# Mutating a minibinder against an actinomycete ATP/GTP-binding protein

The target was an ATP/GTP-binding protein from Actinomycetes, possibly a single domain of it.

Target sequence: MWTPADDTGTTSLDSPESLAHAAYDRLQPPTPVIVASPPGDQLVNLPTWLWIDQWKPVSASASTPGASVAATATPTSVTWTTGDGSTVTCVGPGTPYTVGIDPMSTSPDCGHVYRRSSASMPGQTFPVTATVHWTVTWSGAGQDGTFPDMTTTGSAGFRVAESQALNTSGG

Starting binder sequence: DKEFKKLSDLLIKQFYYLTKSEFDSMEYNEKSYKKMRDKFRDFAKKLGVFKSKETEKRVMKRFKKFFEKLKKER

Modelled complex:
């Protein structure tokens, strides 16, 4: 007669769910790399295109000789704080600006237009953040499931210049 | 005056970056200068940077120098 005690001493990582937790604990979704157009300083009223490089799933696994489970974090959206009081939520990585299109074009999916300069801010920059939201799934050993979403956050300072100085005398 | 130069250079640099494929593929001559000059003027007008004719003249003079510099580097 086999008892539950015989099973407990060997099974904490043998079950699909226990292996899934181990795989989940090994996931390391990257800090997002903020990219914007134009590069460098921004201008008031010139559309800023926002996007994230390295927008792809990441995975980790856990196994025993008899079973293997993989957990996958998949990026699904990004929430930007643009430092001027605005929040922009994009359902994907944003579209990289392709040089040669109309310079005044707004991003089709992820952009912002600054209406004031950053001159009054500490360091003369707006503190910009991008928070990527990751959906986490797992599969293996004939089963699948989900885990709570993960987030990763990157930051940058954007200097935003205004054009009014072009109209001062002496310049 | 230093702030004017800084901001006009930024404006020209941003335009150049955003239209770089045209600058890289065109022949540099009087026709292409006039084309890019007119596009830059429209870009700057849409941004609201030309509050006076004097400012426009000064910025457009700096754009011409920028274009001539690129022409020499080619």
């Amino acid at each position: 007669m086999w008892t539950p005690a015989d099973d407990t001493g060997t099974t904490s990582l043998d079950s699909p769910e226990s292996l899934a937790h181990a795989a989940y604990d090994r996931l390391q979704p990257p800090t997002p790399v903020i990219v914007a157009s134009p590069p460098g300083d921004q201008l008031v009223n010139l559309p800023t295109w926002l996007w994230i490089d390295q927008w792809k799933p990441v995975s980790a696994s856990a196994s025993t000789p008899g079973a293997s489970v993989a957990a996958t974090a998949t990026p699904t959206s990004v929430t930007w704080t643009t430092g001027d009081g605005s929040t922009v939520t994009c359902v994907g990585p944003g579209t990289p600006y392709t040089v040669g299109i109309d310079p005044m074009s707004t991003s089709p999916d992820c952009g912002h237009v600054y209406r004031r300069s950053s001159a009054s801010m500490p360091g003369q920059t707006f503190p910009v953040t991008a928070t990527v939201h990751w959906t986490v799934t797992w599969s293996g050993a004939g089963q699948d499931g989900t885990f709570p979403d993960m987030t990763t956050t990157g930051s940058a300072g954007f200097r935003v210049a205004e054009s009014q100085a072009l109209n001062t005398s002496g310049g | 005056d230093k702030e004017f130069k800084k901001l006009s250079d930024l404006l020209i640099k941003q335009f150049y970056y955003l239209t770089k494929s045209e600058f890289d593929s065109m022949e540099y001559n009087e026709k292409s200068y006039k084309k890019m000059r007119d596009k830059f003027r429209d870009f700057a007008k849409k941004l609201g940077v030309f509050k006076s004719k004097e400012t426009e003249k000064r910025v457009m003079k700096r754009f011409k120098k920028f274009f001539e510099k690129l022409k020499k580097e080619r």

Every structure and binding outcome here was a prediction from a modeled interface, not a measurement.

## Design 1: Gln14→Asp, Ser21→Lys and Lys51→Tyr

In the binder's first helix, Gln14 lay against target Pro38, Leu43 and Leu46 and hydrogen-bonded to the backbone of target Asp41, while Ser21 touched target Val99. The binder's loop residue Lys51 met target Asn167. Mutating them to Asp, Lys and Tyr, respectively, gave a predicted gain, and this design became the parent sequence.

Asp14 kept the nonpolar contacts but lost the hydrogen bond, and the other two positions kept their partners. Target Asn167 gained a hydrogen bond to the backbone of binder Gly48 and lost one to binder Thr55. No single mutation could be credited.

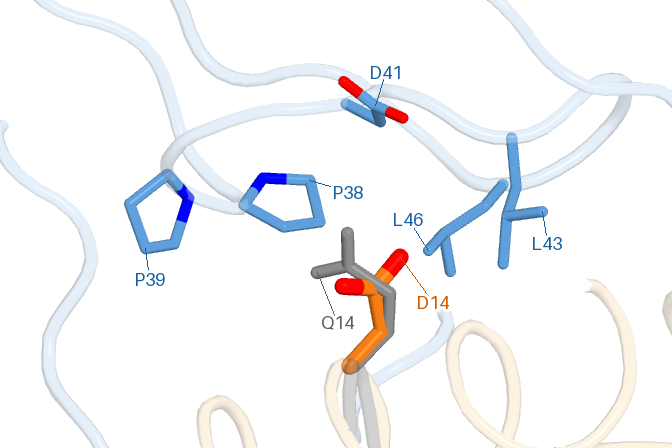
Gln14→Asp, with the old side chain gray, the new one orange, and target Pro38, Pro39, Asp41, Leu43 and Leu46 blue. Dashes in these pictures mark polar contacts in a single prediction; the discussion ignores those that don't recur across predictions.

## Design 2: Leu11→Ala and Gly48→Ala

Alanine replaced both Leu11, a first-helix residue that grazed target Leu43 and Leu166, and Gly48, whose loop backbone bonded to target Asn167. Predicted affinity decreased sharply.

The binder shifted, the Ala48 backbone bonded to target Ser163 instead, and binder Val49 lost its contacts with target Leu166 and Asn167. Glycine may have allowed a loop shape that alanine disfavored, though shortening Leu11 could also have mattered.

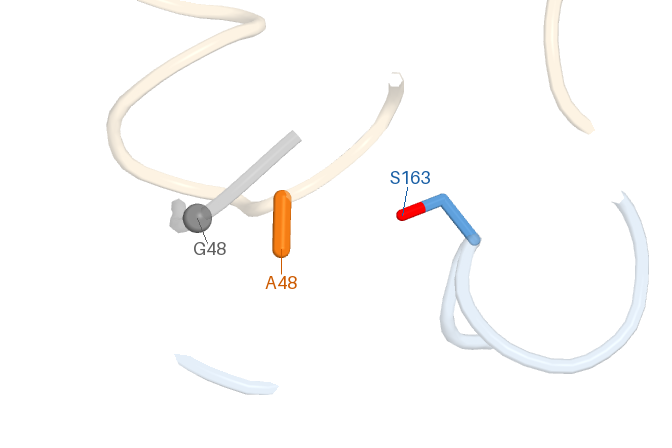
Gly48→Ala beside target Ser163.

## Design 3: Leu18→Val

Leu18, in the binder's first helix, rested on target Leu46, Tyr97 and Pro103, and its backbone hydrogen-bonded to target Tyr97 and Gly100. With valine there, the design was a far poorer predicted binder.

It could not be placed reliably on the target. Valine is shorter than leucine and less favorable in a helix, so it may have both underfilled this patch and disturbed the bonded backbone.

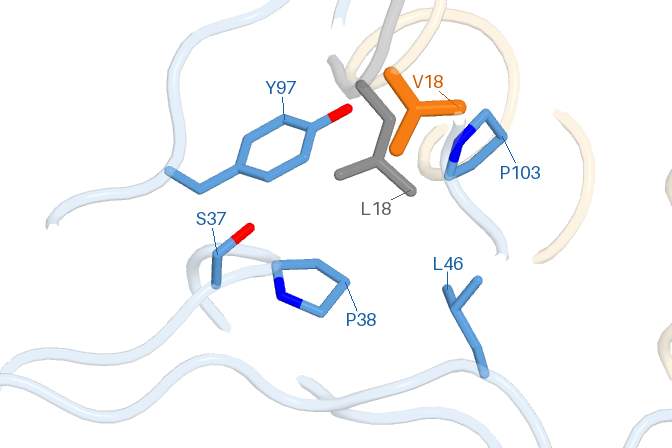
Leu18→Val among target Ser37, Pro38, Leu46, Tyr97 and Pro103.

## Design 4: Asp14→Trp

Binder Asp14, which sat against target Pro38, Leu43 and Leu46, was mutated to tryptophan. The result was a large predicted loss.

No dependable model of the complex emerged. Although those three target residues are nonpolar, the space between them was probably too small for an indole ring.

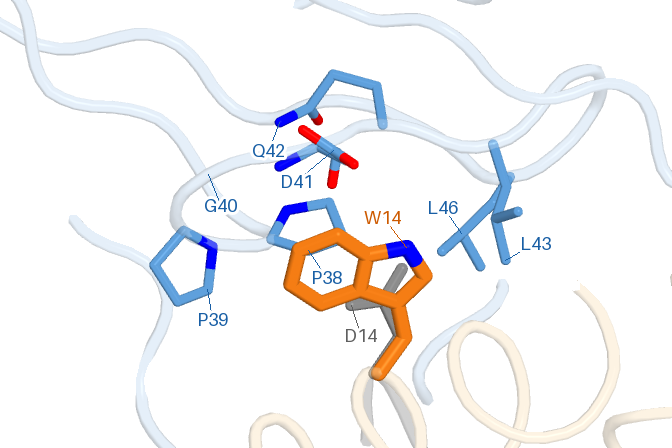
Asp14→Trp with target Pro38 through Leu43, and Leu46.

## Design 5: Asp14→Met

The same aspartate, beside target Pro38, Leu43 and Leu46, was changed to flexible, nonpolar methionine. The predicted effect was negative.

Met14 touched target Asp41, Gln42 and Leu43, giving up Pro38 and Leu46, and binder Gly48 lost its bond to target Asn167. The longer chain apparently did not settle where aspartate had.

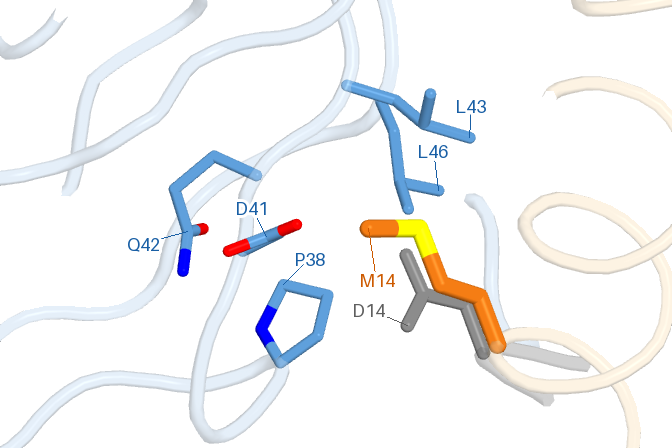
Asp14→Met near target Pro38, Asp41, Gln42, Leu43 and Leu46.

## Design 6: Leu7→Tyr and Asp14→Phe

Two aromatic residues entered the first helix: tyrosine for Leu7, which touched target Leu166, and phenylalanine for Asp14, next to target Pro38, Leu43 and Leu46. Predicted affinity decreased.

Tyr7 reached further, adding target Leu43 and Ala161 through Ser163. Phe14 gained target Asp41 and Gln42 but lost Leu46, and binder Gly48 again lost its bond to target Asn167. The resemblance to Met14 suggested a poor fit at position 14, although the two mutations were not separated.

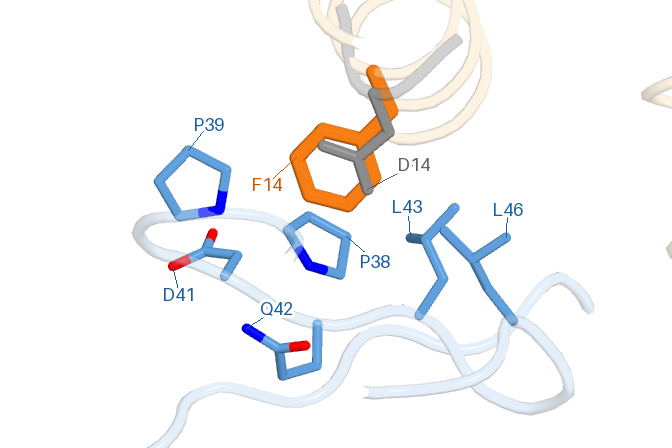
Asp14→Phe with target Pro38, Pro39, Asp41, Gln42, Leu43 and Leu46.

## Design 7: Leu7→Met and Leu10→Phe

Binder Leu7, in contact with target Leu166, became methionine. One turn along the helix, Leu10, lying against target Asp41 and Leu43, became phenylalanine. Together they produced a large predicted loss.

The binder's placement was too uncertain to assign contacts. A rigid ring at position 10 may have crowded the target, but the methionine could not be excluded as a cause.

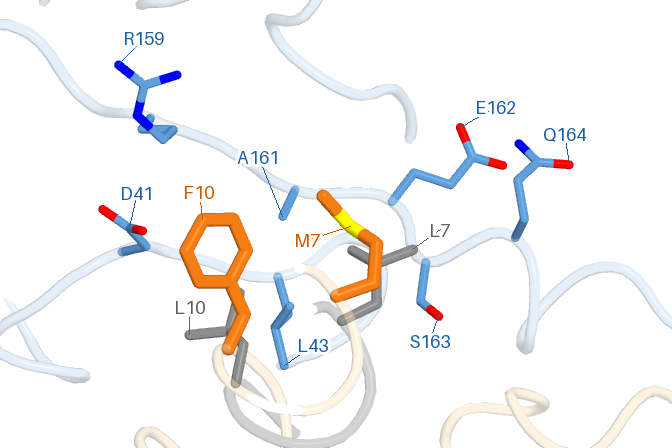
Leu7→Met and Leu10→Phe facing target Asp41, Leu43, Arg159 and Ala161 through Gln164.

## Design 8: Phe50→Met and Tyr51→Lys

In the binder's loop, Phe50 only brushed target Asn167, while Tyr51 leaned on that residue and bonded to it through the backbone. Position 50 became methionine and position 51 returned to lysine. This design was a better predicted binder and became the parent sequence.

The contacts were unchanged and did not explain the result. More flexible side chains may simply have suited the loop.

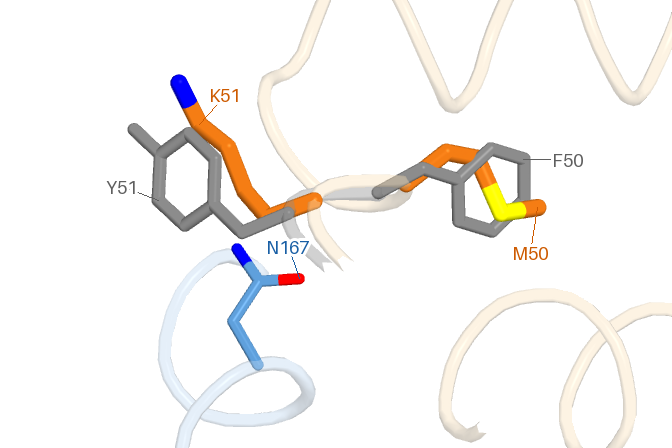
Phe50→Met and Tyr51→Lys beside target Asn167.

## Design 9: Asp14→Trp

Tryptophan was introduced into the new parent sequence, where Asp14 still touched target Pro38, Leu43 and Leu46. Once more, the predicted effect was strongly negative.

As before, the binder had no trustworthy position on the target. The altered loop evidently did nothing to make room for a large ring on the first helix.

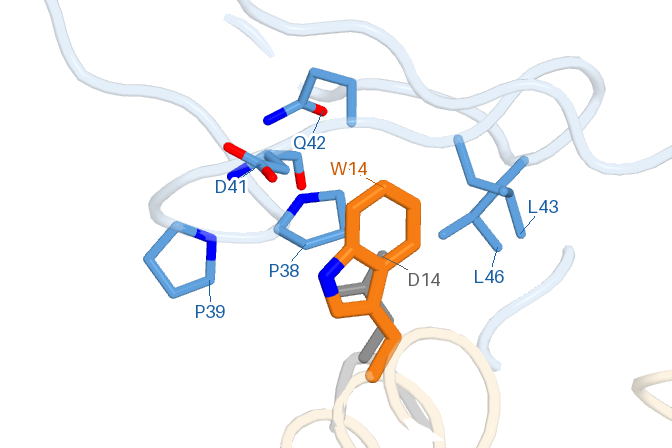
Asp14→Trp among target Pro38, Pro39, Asp41, Gln42, Leu43 and Leu46.

## Design 10: Phe4→Tyr

Early in the first helix, binder Phe4 contacted target Leu166 and Gly170. Mutation to tyrosine left predicted affinity about the same and was not carried forward.

Tyr4 kept target Leu166 but not Gly170, and the backbone of binder Met50 gained a bond to target Asn167. Either ring seemed adequate for covering the target leucine.

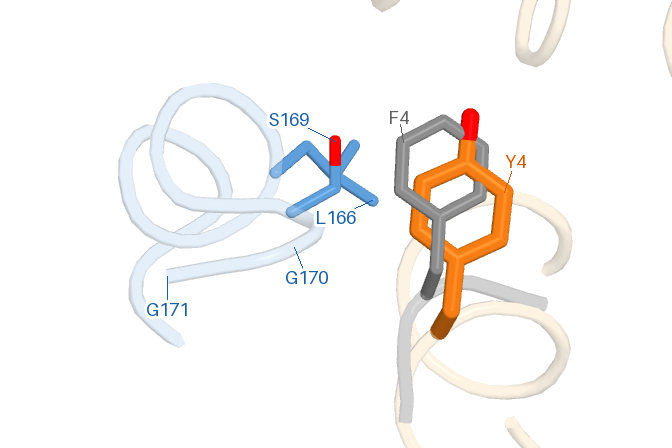
Phe4→Tyr near target Leu166, Ser169, Gly170 and Gly171.

## Design 11: Leu47→Lys

Lysine replaced Leu47, which in the binder's second helix nestled against target Asn45, Leu46 and Met104 and made a backbone hydrogen bond to target Gln164. Predicted affinity decreased greatly.

The complex could not be modeled with any certainty. Burying a charge against this largely nonpolar patch would cost lysine its surrounding water, a likely reason for the loss.

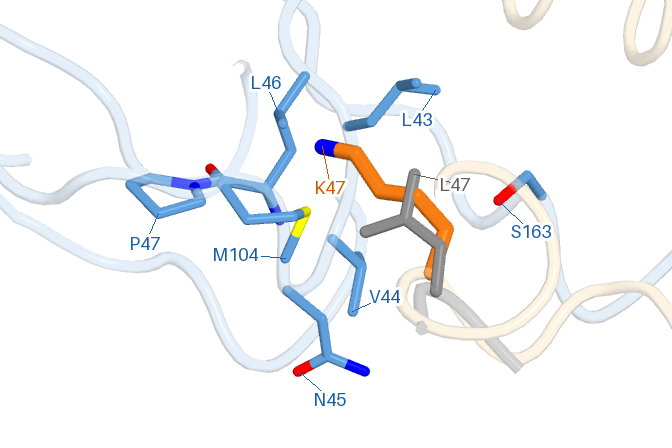
Leu47→Lys, overlaid on the parent's pose, with target Leu43 through Pro47, Met104 and Ser163.

## Design 12: Asp14→Asn

Binder Asp14, against target Pro38, Leu43 and Leu46, was exchanged for its neutral counterpart, asparagine. Predicted affinity increased, making this the parent sequence.

Asn14 retained those contacts and restored the hydrogen bond to the backbone of target Asp41 that Gln14 had made. An amide can donate to a backbone carbonyl, whereas a carboxylate cannot, and removing a negative charge near target Asp41 probably helped too. Elsewhere, binder Leu7 gained target Glu162 and Ser163, while binder Leu47 lost its bond to target Gln164.

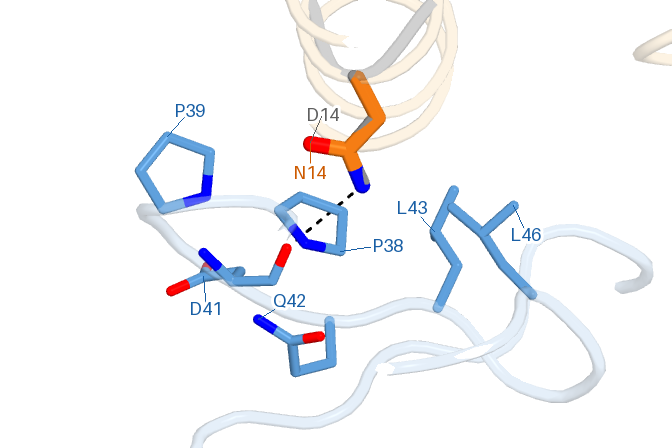
Asp14→Asn with target Pro38, Pro39, Asp41, Gln42, Leu43 and Leu46.

## Design 13: Leu10→Lys, Thr55→Ala and Met60→Ile

Binder Leu10, touching target Asp41 and Leu43, became lysine. In the third helix, alanine replaced Thr55, which met target Leu166 and Asn167 and bonded to the former's backbone, and isoleucine replaced Met60, which had no lasting target contact. The predicted loss was large.

No reliable binding arrangement remained. Losing the threonine hydroxyl or putting a charge beside target Leu43 could have been responsible, as could altered packing within the binder.

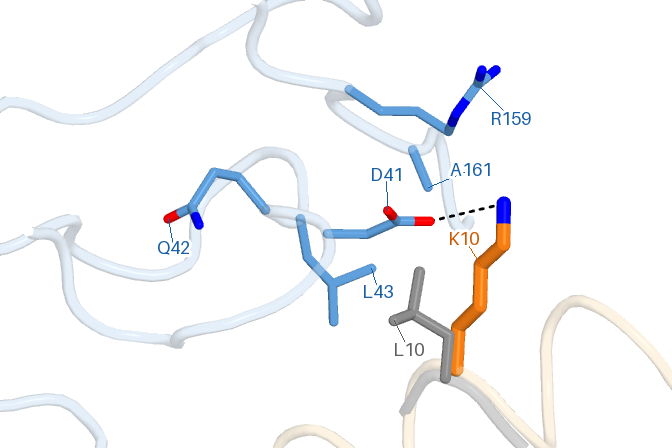
Leu10→Lys near target Asp41, Gln42, Leu43, Arg159 and Ala161.

## Design 14: Lys21→Ala and Met50→Phe

Binder Lys21 lay against target Val99, and in this parent sequence the Met50 backbone bonded to target Asn167. Changing them to alanine and phenylalanine made a poorer predicted binder.

Ala21 still reached target Val99, but Phe50 only skimmed target Asn167. Binder Leu7 lost target Glu162 and Ser163, and binder Ser8 lost target Leu166. Like design 8, this was consistent with a preference for methionine at position 50, though neither design isolated it.

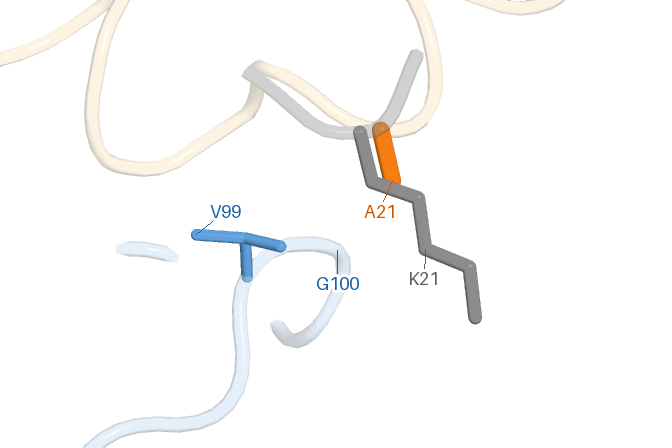
Lys21→Ala beside target Val99 and Gly100.

## Design 15: Leu7→Phe, Leu10→Asn and Leu47→Arg

Binder Leu7 touched target Glu162, Ser163, Ala165 and Leu166; Leu10 touched target Asp41 and Leu43; and Leu47 touched target Asn45, Leu46 and Met104. They became phenylalanine, asparagine and arginine, respectively, with a strongly negative predicted effect.

The model gave no credible placement. Arg47 plausibly shared the difficulty of Lys47, a charge on a nonpolar patch, but the other mutations may have contributed.

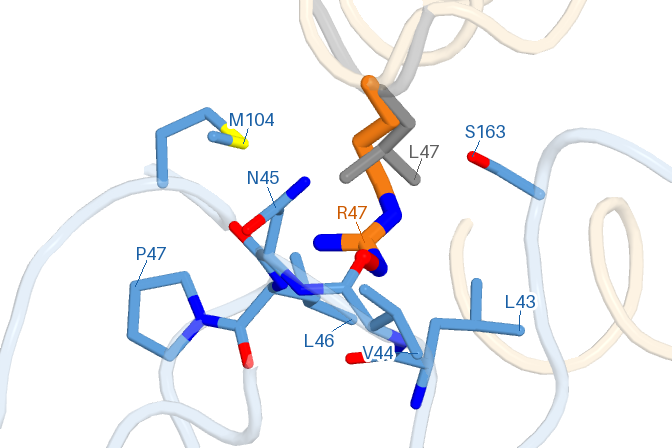
Leu47→Arg with target Leu43 through Pro47, Met104 and Ser163.

## Design 16: Lys20→Gln

Lys20, late in the binder's first helix, made no consistent contact with the target. Glutamine there brought essentially no predicted change, and the parent sequence was retained.

Gln20 came just within reach of target Val99. The position was probably too peripheral for this polar exchange to matter.

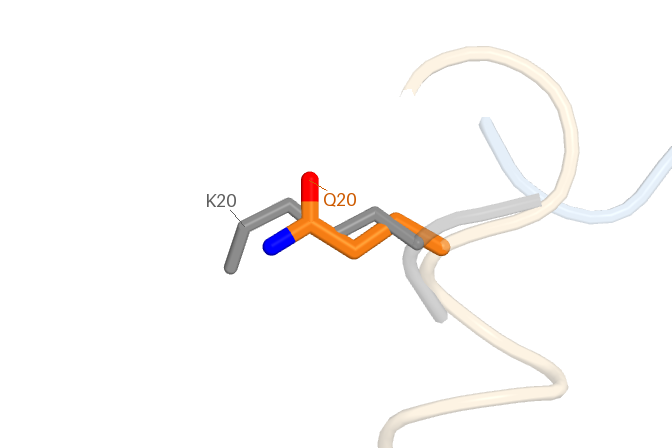
Lys20→Gln, with no target residue near enough to be drawn.

## Design 17: Gly48→His and Met50→Tyr

The binder's loop residues Gly48 and Met50 both hydrogen-bonded to target Asn167 through their backbones. With histidine and tyrosine in their places, predicted affinity decreased steeply.

Both bonds disappeared, leaving His48 in faint contact with target Asn45 and Ser163, and Tyr50 with target Asn167. Binder Leu18 also lost its backbone bond to target Gly100. As in design 2, removing glycine may have distorted the loop, although each time a second mutation was present.

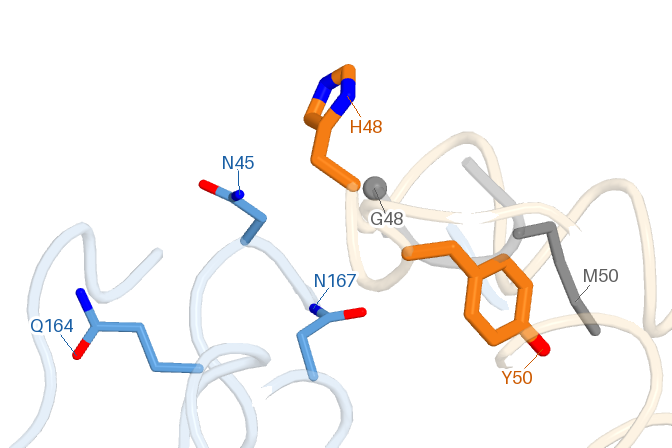
Gly48→His and Met50→Tyr near target Asn45, Gln164 and Asn167.

## The final sequence: Gln14→Asn, Ser21→Lys and Phe50→Met

Design 12 was the best overall. It was a far better predicted binder than the starting sequence, and its interface was modeled with confidence.

Final binder sequence: DKEFKKLSDLLIKNFYYLTKKEFDSMEYNEKSYKKMRDKFRDFAKKLGVMKSKETEKRVMKRFKKFFEKLKKER

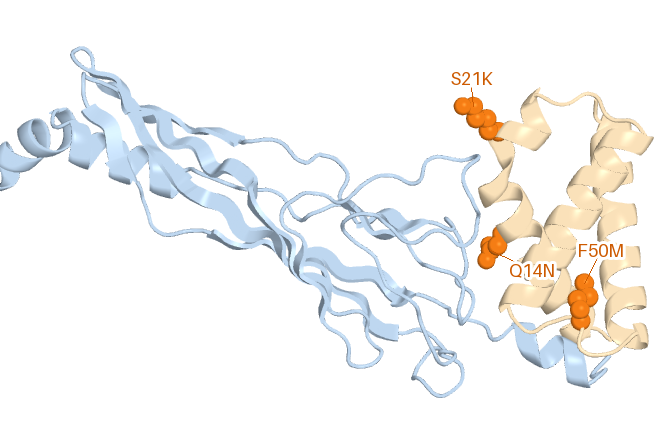
The final complex, with the target pale blue, the binder pale orange, and the side chains changed from the start as orange spheres.

## What the predictions favored for this target

The predictions favored a nonpolar binder face. Binder Leu18, Phe43 and Leu47 together covered target Leu46, Tyr97, Pro103 and Met104; binder Leu10 met target Leu43; and binder Phe4, Leu7 and Val49 gathered around target Leu166. Single mutations supported leucine over valine at position 18 and over lysine at position 47. The case for leucine at positions 7 and 10 rested only on combined mutations, while position 4 accepted tyrosine and position 20 accepted glutamine.

At binder position 14, the predictions favored a small neutral amide that could fit against target Pro38, Leu43 and Leu46 while bonding to the backbone of target Asp41. In the binder's loop, they favored Gly48, Met50 and Lys51, whose backbones held target Asn167, with binder Thr55 bonding to target Leu166 nearby, though none of these four was tested alone.

The changes to avoid, by these predictions, were bulky nonpolar residues at position 14, valine at 18, a positive charge at 47, and probably replacements for Gly48 or aromatic rings at 50.